Engineer: Two sequences to start. The target is a protein from marine sediment metagenome, annotated as a putative MazG-type NTP pyrophosphohydrolase catalytic core domain: MDKDFDFKLAEPTELQVITRAIWNWANEIMPNRTPADAIKKLSMEEVPELWRSIKENGEVDEGEIADVLILALDICEMSCIDPAEAIHNKMVINMGRRWKFEHGVLQHED
The starting binder is an antibody Fv, heavy chain then light chain, each numbered sequentially from its own first residue: VH: EVQLQQSGPELVQPGASVKISCKTSGYFFHRQTIHWVKQSHGKSLEWIGGIRVKDDETSYKQSFKDKATLTVDKSSSTAYMELNSLTSEDSAVYYCATHHFDYWGQGTLVTVSA VL: DILLTQSPAILSVSPGERVSFSCRASQSLKRGLHWFQQRINGSPRLLIEYISIKVSGIPSRFSGSGSGTDFTLTINSVESEDIADYYCQQSYKLPLTFGSGTKLEIK

Modelled complex:
């Protein structure tokens, strides 16, 4: 039922617009980057810097979490992944699993 | 970098069929939608249809439903368009393009002559 | 099908001049209007997506604007490398459609 997403139809979501904008910007400054390059930067720099903000300042730094999000969305676009669709599909699974766990016949393992 | 390389020009007779290939380079072929576009000499661009690689879902402009068949081969990262029952009106340059149209193949010239 | 009407068919300007390309849609497109450049013997090249968003590598002299059914591509200081055909394209409804194009000539 999602034929509108498959062929560049309908109004883009704000997440889609932001994702394309990030990718366009990143292409200007790092045209030869790969998803692996971005994953390395995410894991080795941005996530540790985010963790450092909590450890040193007791709170999430707005700039550091933004850096994490920017890299994740750039990876999505480089990989032809619609982040809104990917998140939606995963959340359907997560919610259904919780419903099945609460409504299904689960044996208690005590 | 993403690149789309199309098969070379075709000179064919009326009534024949032709199969144009569009080989992609890149990590994400399995997540692509590949569009196909026709451009007759001196004329505008006309969307033929598209194919979603992950599940082979297709969409065609109505006038091309009986003319064009879109397929993909995931193992070779190649999209194909087959044109059947060729006439002189099918003589054109045919392009493949990525989902956002931000990458295009170089075009394949099809010439249909007696 | 959504009809895109581009006018004029030919624009002839001098280097350094500002030029605007018009695209009118037969119905509202919301944000689903995009612009392409095609140089002689070249493939189409995406310039602007979603009315006004430049893709990477597109010179700052290009801009897009408009809403509803009326859209404009502008080059604020034309250069010789801009000699090309320019097409608008809509992605609001299937089938996807392109305008008839406007040829830019430099005097």
């Amino acid at each position: 039922m999602d034929k509108d997403f498959d062929f560049k139809l309908a109004e883009p979501t704000e997440l889609q617009v932001i994702t394309r904008a990030i990718w366009n910007w990143a292409n200007e400054i790092m045209p030869n980057r790969t998803p692996a390059d971005a994953i390395k930067k995410l894991s080795m720099e941005e996530v540790p810097e985010l963790w450092r903000s909590i450890k040193e300042n007791g709170e999430v730094d707005e700039g550091e979490i933004a850096d994490v999000l920017i890299l994740a969305l750039d990876i999505c676009e480089m990989s032809c992944i619609d982040p809104a669709e990917a998140i939606h599909n995963k959340m359907v699974i997560n919610m259904g699993r919780r419903w099945k766990f609460e409504h299904g016949v689960l044996q208690h393992e005590d | 970098e993403v690149q789309l390389q199309q098969s070379g020009p075709e000179l064919v007779q009326p009534g024949a069929s032709v199969k144009i290939s569009c080989k992609t380079s890149g990590y994400f072929f399995h997540r692509q939608t590949i569009h196909w576009v026709k451009q007759s000499h001196g004329k505008s661009l006309e969307w033929i249809g598209g194919i979603r690689v992950k599940d082979d879902e297709t969409s065609y402009k109505q006038s091309f439903k009986d003319k064009a068949t879109l397929t993909v081969d995931k193992s070779s990262s190649t999209a194909y368009m087959e044109l059947n029952s060729l006439t002189s009106e099918d003589s054109a340059v045919y392009y493949c393009a990525t989902h956002h149209f931000d990458y295009w193949g170089q075009g394949t010239l099809v010439t249909v002559s007696a | 099908d959504i009809l895109l009407t581009q006018s004029p068919a030919i624009l002839s300007v001098s280097p350094g001049e500002r030029v605007s390309f018009s695209c009118r849609a037969s119905q509202s497109l919301k944000r689903g209007l995009h612009w392409f450049q095609q140089r002689i013997n070249g493939s189409p090249r995406l310039l602007i997506e979603y009315i006004s968003i430049k893709v990477s590598g597109i010179p700052s002299r290009f801009s897009g604007s408009g809403s509803g059914t009326d859209f404009t591509l502008t080059i604020n200081s034309v250069e010789s490398e801009d000699i090309a055909d320019y097409y608008c394209q809509q992605s609001y409804k299937l089938p996807l459609t392109f305008g008839s194009g406007t040829k830019l000539e430099i005097k």
Where does it sit?

Analyst: On a patch built from the target's N-terminal loop, around Phe7, Leu9 and Pro12, the helix carrying Glu14, Val17, Arg20 and Asn24, and a second stretch from Glu77 to Glu85. The heavy chain covers Phe7, Met78 to Ile81, and Arg20; the light chain covers Pro12, Glu14 and the helix out to Glu28. Every structure here is computed, and each change in binding is read from how a structure prediction model rates that variant's interface, not from a measurement.

Engineer: Round one, in the second light-chain CDR: tyrosine 50 to glutamate. What is the tyrosine doing?

Analyst: Its ring packs on the target's Pro12. The replacement is predicted to weaken binding, so the template stays as it is. Glu50 has no confidently modelled position. A likely reason is that a charged side chain is a poor substitute for an aromatic one against proline.

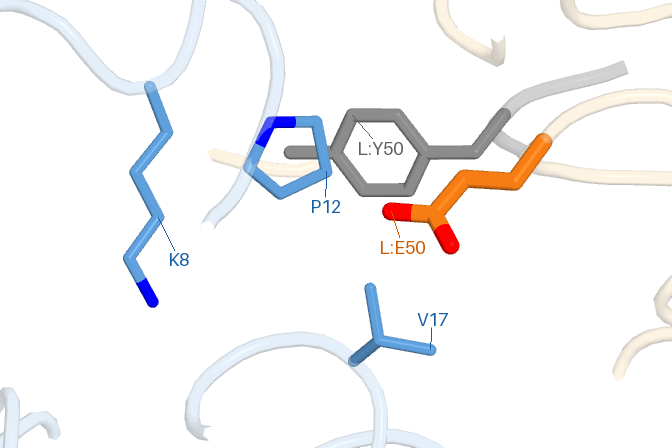
Light-chain tyrosine 50 to glutamate, with the old side chain gray, the new one orange, and the target's Lys8, Pro12 and Val17 blue. In every panel, a dashed line is a polar contact in that particular model; some don't hold up in repeat predictions, and the text doesn't count them.

Engineer: Round two moves to the first light-chain CDR: arginine 31 to tyrosine. Doesn't that arginine have a charge partner?

Analyst: It does. It forms a salt bridge with the target's Glu14 and packs on Pro12. Even so, the replacement is predicted to be strongly advantageous, and it becomes the new template. Tyr31 hydrogen-bonds to Glu14 and packs on Glu14 and Val17. The whole pose also shifts: heavy-chain His35 and Trp47 now pack on Leu9, and heavy-chain Arg52 on Phe7, while light-chain Lys30 leaves Glu11. Tyrosine probably suits the spot because it offers both a polar group and an aromatic face.

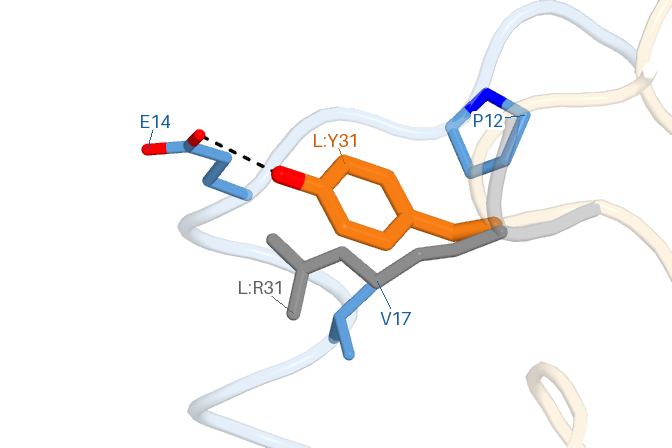
Light-chain arginine 31 to tyrosine, the old binder laid onto the new pose, with the target's Pro12, Glu14 and Val17.

Engineer: Round three, in the third heavy-chain CDR: histidine 99 to arginine.

Analyst: In the current template, His99 only grazes the target's Lys8 and Leu9. Computed binding goes up with arginine, which is carried forward. The Arg99 side chain hydrogen-bonds to the backbone of Lys8, although it also brings a like charge close to that lysine. The longer side chain's reach plausibly outweighs the repulsion.

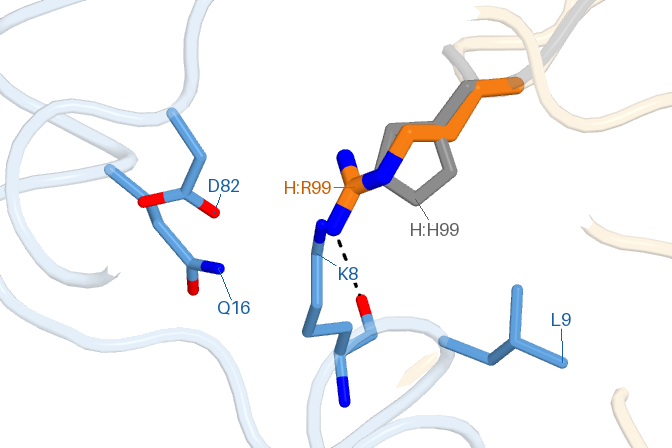
Heavy-chain histidine 99 to arginine, with the target's Lys8, Leu9, Gln16 and Asp82.

Engineer: Round four reverses a charge in the second heavy-chain CDR: glutamate 57 to lysine.

Analyst: Glu57 packs on the target's Phe5. The replacement is predicted to be tolerated, with computed binding about level, so the template is unchanged. Lys57 makes no steady contact with the target, and the packing on Phe5 is lost. Perhaps that contact was worth little to begin with.

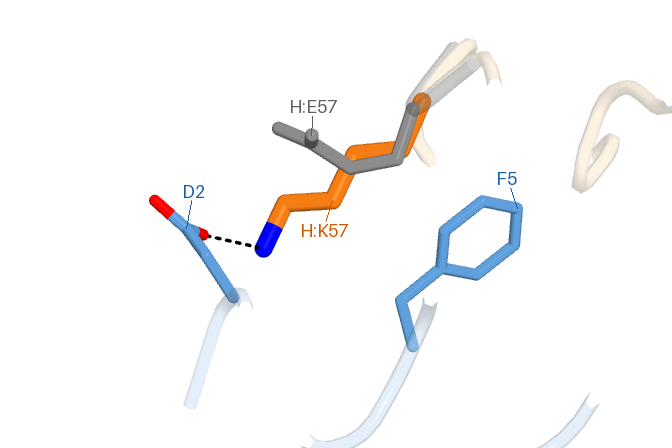
Heavy-chain glutamate 57 to lysine, with the target's Asp2 and Phe5.

Engineer: Round five combines four: heavy-chain valine 53 to threonine, glutamate 57 to lysine and arginine 99 to histidine, plus light-chain tyrosine 31 to arginine. Two of those restore starting residues.

Analyst: Val53 has no steady contact, and Glu57 packs on Phe5. Arg99 holds the backbone of Lys8, and Tyr31 engages Glu14 and Val17. Together the replacements are predicted to be severely damaging, and none is kept. His99 packs on Leu9 and Arg31 regains its salt bridge with Glu14, but Lys57 hardly meets Phe5 and Thr53 meets nothing steadily. The light-chain Tyr92 backbone also loses its hydrogen bond with the Glu11 backbone. The drop fits the gains seen earlier at 31 and 99, though this set cannot divide the blame.

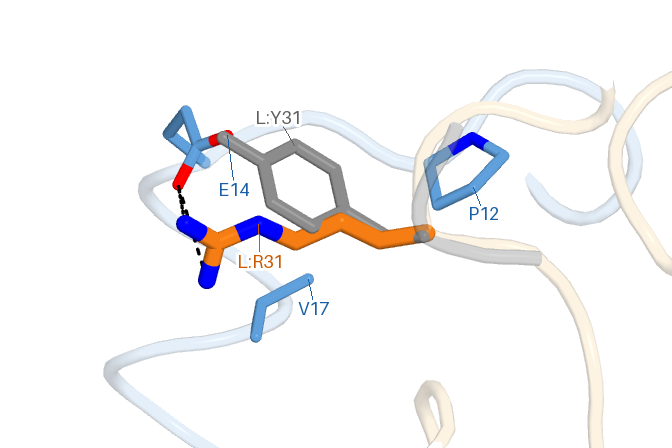
Light-chain tyrosine 31 to arginine, with the target's Pro12, Glu14 and Val17.

Engineer: Round six, four more: heavy-chain tyrosine 27 to glutamate, isoleucine 51 to leucine and lysine 54 to tyrosine, with light-chain leucine 96 to isoleucine.

Analyst: Of these, Lys54 has the clearest role, a salt bridge with the target's Glu85. Ile51 brushes Phe5, Leu96 brushes Leu9, and Tyr27 has no steady contact. Computed binding goes down sharply, and the template stands. None of the four new residues touches the target steadily, and the light-chain Ser91 backbone loses its bond with the Glu11 backbone. Losing the positive charge opposite Glu85 may contribute, but the set doesn't isolate it.

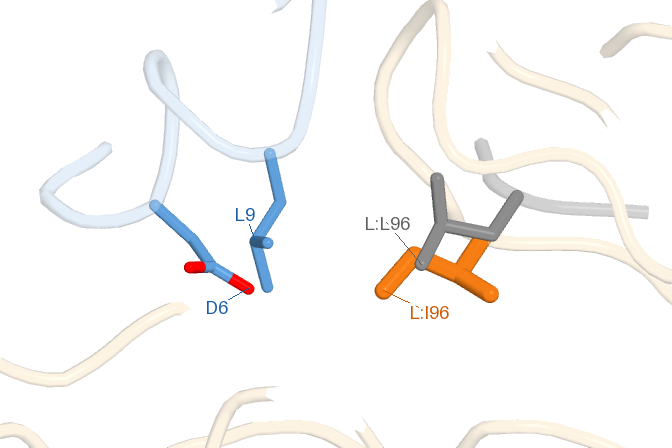
Light-chain leucine 96 to isoleucine, with the target's Asp6 and Leu9.

Engineer: Round seven is a single change in the third light-chain CDR: tyrosine 92 to serine. Its listed contact is through the backbone, so does the side chain matter?

Analyst: The backbone of Tyr92 hydrogen-bonds with that of the target's Glu11. The replacement is predicted to weaken binding and is dropped. Ser92 only skims Ala10, Glu11 and Pro12, and the neighboring Ser91 backbone bond to Glu11 goes too. Light-chain Leu94 trades Ala10 for Leu9, and Tyr31 adds Pro12. So the side chain seems to matter indirectly; a much smaller one may let the loop settle differently.

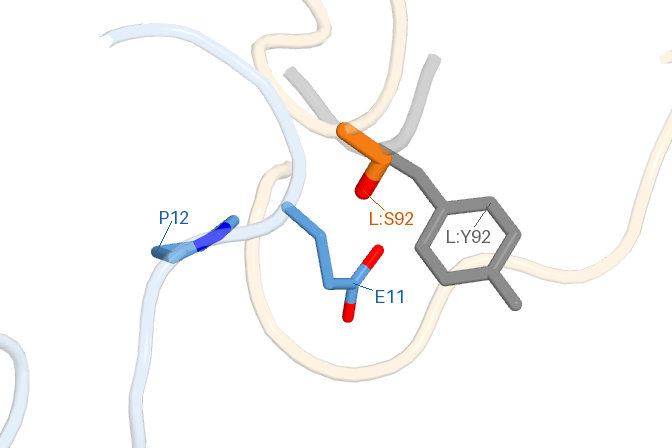
Light-chain tyrosine 92 to serine, with the target's Glu11 and Pro12.

Engineer: Round eight: heavy-chain arginine 52 to threonine, with light-chain glycine 32 to leucine, serine 91 to alanine and tyrosine 92 to arginine.

Analyst: Arg52 forms a salt bridge with the target's Asp2 and packs on Phe5, but sits near the like charge of Lys8. Gly32 grazes Pro12, and Ser91 and Tyr92 both hold Glu11 through their backbones. The combination is predicted to weaken binding greatly, so it goes no further. None of the four new residues is placed with confidence, leaving no contacts from which to argue a cause.

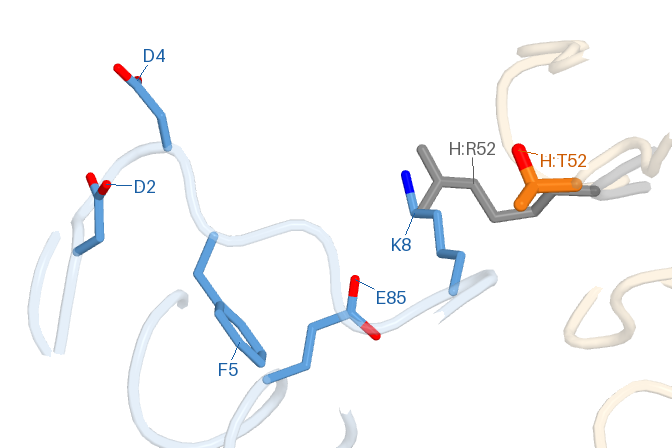
Heavy-chain arginine 52 to threonine, with the target's Asp2, Asp4, Phe5, Lys8 and Glu85.

Engineer: Round nine takes light-chain position 91 alone: serine to phenylalanine. There is a leucine nearby to pack against.

Analyst: Ser91 contributes its backbone hydrogen bond with the Glu11 backbone. Computed binding goes down, and serine stays. Phe91 does pack on the target's Leu9, and light-chain Ser56 gains a hydrogen bond to Glu28, but the backbone bond is gone. The bulky ring probably keeps the loop from sitting as close to Glu11.

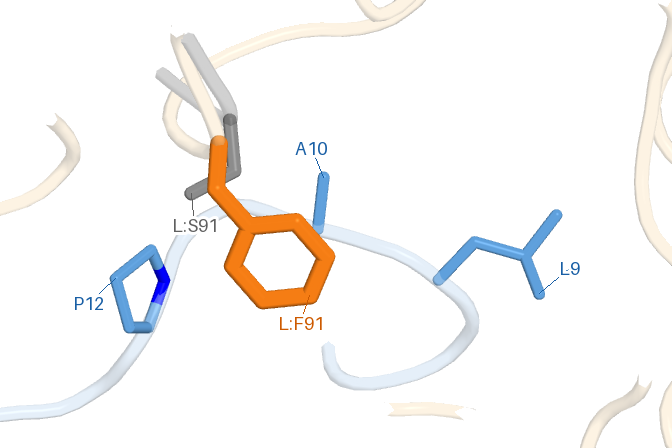
Light-chain serine 91 to phenylalanine, with the target's Leu9, Ala10 and Pro12.

Engineer: Round ten is all heavy chain: arginine 31 to leucine, arginine 52 to phenylalanine, aspartate 55 to asparagine, arginine 99 to asparagine.

Analyst: Arg31, in the first CDR, hydrogen-bonds to the backbone of the target's Ser79 and packs on Cys80 and Ile81. Arg52 pairs with Asp2, Asp55 sits near that same like charge, and Arg99 holds the Lys8 backbone. The set is predicted to be heavily damaging and is discarded. Leu31 keeps only Cys80, Phe52 packs on Asp6, Asn99 just grazes Leu9, and Asn55 has no steady contact. Lys54 also loses Glu85. Three arginines leave at once, so lost polar contacts are a reasonable suspicion, not attributable to any one of them.

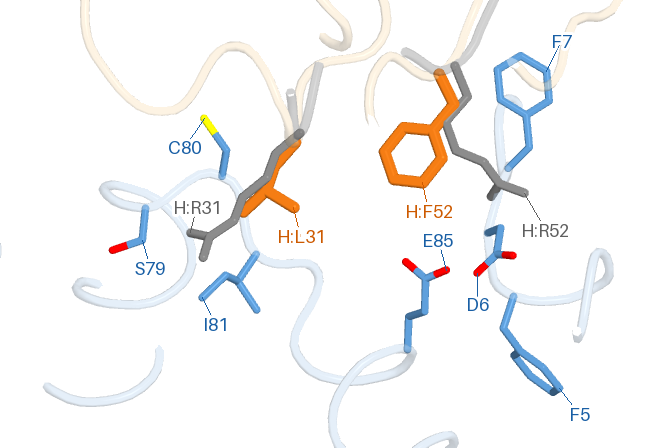
Heavy-chain arginine 52 to phenylalanine and arginine 31 to leucine, with the target's Phe5, Asp6, Phe7, Ser79, Cys80, Ile81 and Glu85.

Engineer: Round eleven, in the second light-chain CDR: serine 56 to lysine. With Glu28 close by, could a positive charge help?

Analyst: Ser56 hydrogen-bonds to the target's Asn24 through its backbone and packs on Asn27. Despite Glu28, the replacement is predicted to weaken binding by a wide margin, and serine remains. Lys56 still packs on Asn27, but the bond to Asn24 disappears and no salt bridge replaces it. The longer side chain may simply not fit so close a contact.

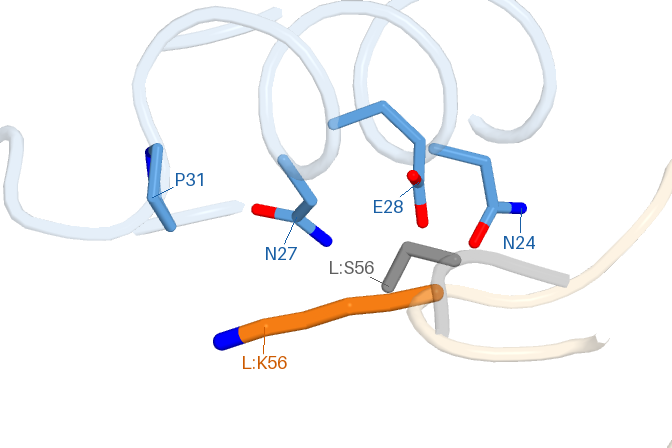
Light-chain serine 56 to lysine, with the target's Asn24, Asn27, Glu28 and Pro31.

Engineer: Round twelve returns to the second heavy-chain CDR: isoleucine 51 to phenylalanine.

Analyst: Ile51 barely reaches the target's Phe5. The replacement is predicted to be damaging, so isoleucine stays. Phe51 makes only a faint contact with Phe7. Over on the light chain, Ser91 loses its backbone bond with Glu11, and Leu94 leaves Ala10 while Tyr92 packs on Glu11. The extra bulk may disturb the fit, though the contacts don't show how.

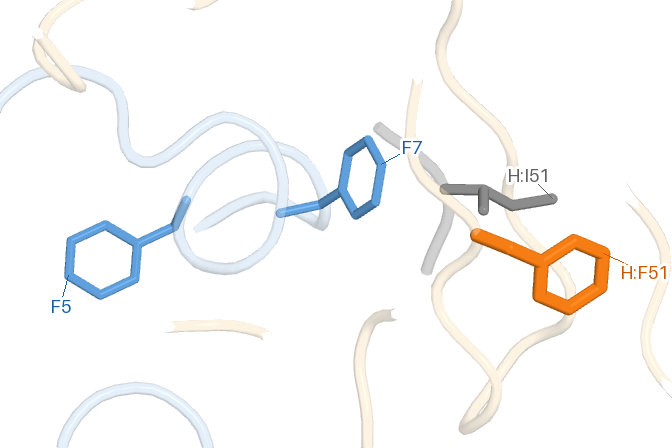
Heavy-chain isoleucine 51 to phenylalanine, with the target's Phe5 and Phe7.

Engineer: Round thirteen, in the third heavy-chain CDR: aspartate 102 to tyrosine.

Analyst: Asp102 forms a salt bridge with the target's Arg20. Computed binding goes down, and the aspartate is retained. Tyr102 packs on Trp23 instead, and light-chain Ser56 picks up a hydrogen bond to Asn27. Those gains apparently don't repay the loss of a negative charge facing an arginine.

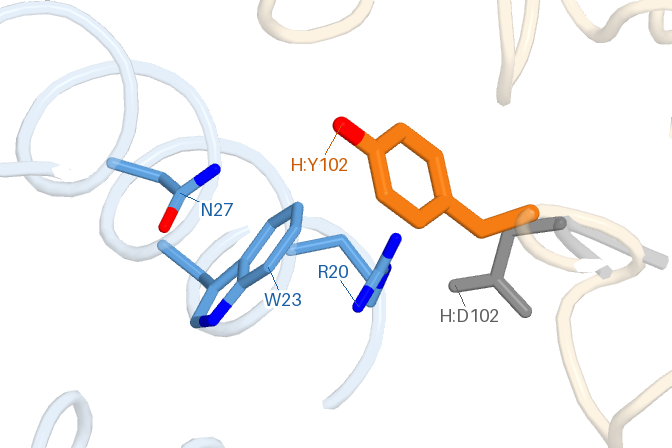
Heavy-chain aspartate 102 to tyrosine, with the target's Arg20, Trp23 and Asn27.

Engineer: Round fourteen changes four light-chain residues: tyrosine 31 to isoleucine, isoleucine 53 to serine, serine 56 to leucine and serine 91 to arginine.

Analyst: All four touch the target: Tyr31 at Glu14 and Val17, Ile53 packing on Ala21 and Asn24, Ser56 at Asn24 and Asn27, and Ser91 at Glu11. The replacements are predicted to be severely damaging together, and the template is untouched. No new side chain has a trustworthy position. Disrupting four contact points at once fits a large loss, but their shares can't be separated.

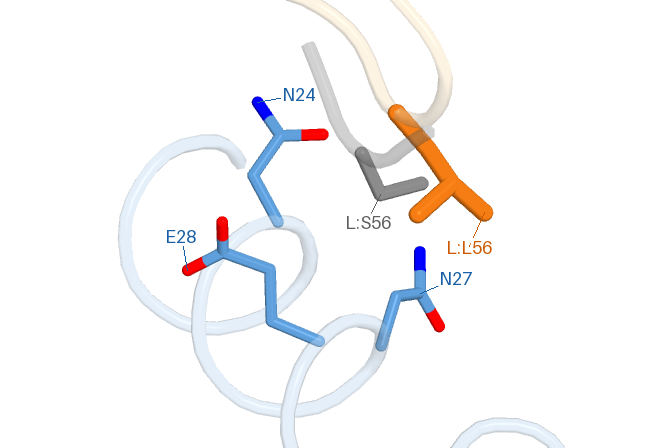
Light-chain serine 56 to leucine, with the target's Asn24, Asn27 and Glu28.

Engineer: Round fifteen looks mild: light-chain leucine 96 to valine, in the third CDR.

Analyst: Leu96 makes only marginal contact with the target's Leu9. Yet the replacement is predicted to weaken binding substantially, and leucine stays. Val96 touches Leu9 just as lightly. Elsewhere, Ser91 loses its backbone bond with Glu11 and Leu94 moves from Ala10 to Leu9. The smaller side chain may shift the loop, but the contacts don't really explain so large a drop.

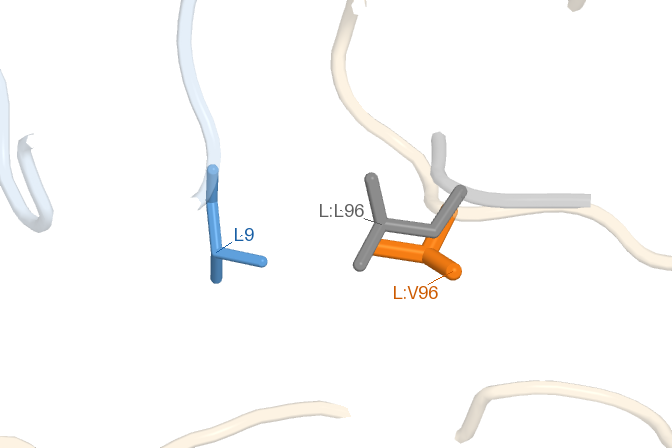
Light-chain leucine 96 to valine, with the target's Leu9.

Engineer: Round sixteen, four in the second heavy-chain CDR: arginine 52 to tyrosine, aspartate 55 to asparagine, glutamate 57 to lysine and threonine 58 to aspartate.

Analyst: Arg52 pairs with Asp2, packs on Phe5 and sits near Lys8. Asp55 lies near the like charge of Asp2, while Glu57 packs on Phe5 and Thr58 grazes it. Together the replacements are predicted to strengthen binding, and all four enter the template. Tyr52 packs on Phe7 and Glu85 and hydrogen-bonds to Glu85; Lys57 now forms a salt bridge with Asp6. Asn55 and Asp58 have no steady contact. Arg99 also packs on Phe7, and light-chain Ser56 hydrogen-bonds to Glu28. An aromatic near Phe7 and a positive charge near Asp6 are sensible matches, but the gain belongs to the set.

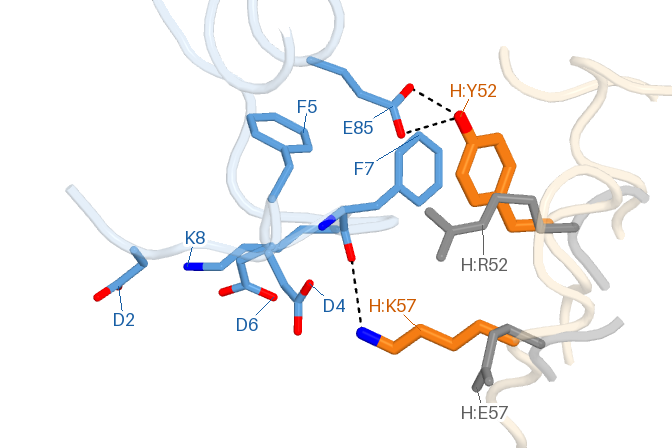
Heavy-chain arginine 52 to tyrosine and glutamate 57 to lysine, with the target's Asp2, Asp4, Phe5, Asp6, Phe7, Lys8 and Glu85.

Engineer: Which design finishes best, and how does it compare with the start?

Analyst: This last template, whose computed binding is far above the starting design's: VH: EVQLQQSGPELVQPGASVKISCKTSGYFFHRQTIHWVKQSHGKSLEWIGGIYVKNDKDSYKQSFKDKATLTVDKSSSTAYMELNSLTSEDSAVYYCATRHFDYWGQGTLVTVSA VL: DILLTQSPAILSVSPGERVSFSCRASQSLKYGLHWFQQRINGSPRLLIEYISIKVSGIPSRFSGSGSGTDFTLTINSVESEDIADYYCQQSYKLPLTFGSGTKLEIK

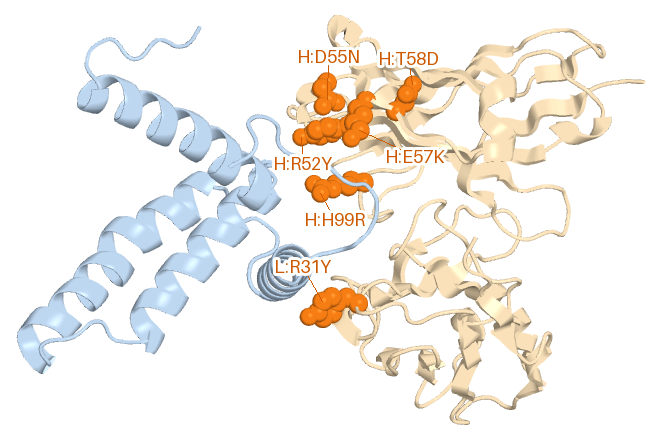
The whole final complex, target pale blue and binder pale orange, with side chains that differ from the start as orange spheres.

Engineer: So what does this target want from a binder?

Analyst: On the light chain, the predictions favor tyrosine at 31, where it meets Glu14 and Val17 better than arginine does, and tyrosine at 50 against Pro12, where glutamate fails. They favor a small serine at 56, beside Asn24, and at 91, beside Glu11; lysine at 56 and phenylalanine at 91 each lose on their own. Tyr92 and Leu96 are also worth keeping, though their direct side-chain contacts explain little.

On the heavy chain, they favor a negative charge at 102 for Arg20 and a long, positive side chain at 99. Arginine beats histidine there, and in the final model it also forms a salt bridge with Asp82. Isoleucine at 51 is better not enlarged to phenylalanine.

Other lessons are less certain. Arg31 and Lys54 on the heavy chain look useful against Ser79 and Glu85, but were replaced only within losing sets. Tyrosine at 52 and lysine at 57 look well matched to Phe7, Glu85 and Asp6, yet they rose as part of a group, and lysine 57 alone changed little.

What to avoid is bulk where a loop's backbone meets the target, and giving up a charge that already has an opposite partner, unless the newcomer makes good contacts of its own, as tyrosine 31 does.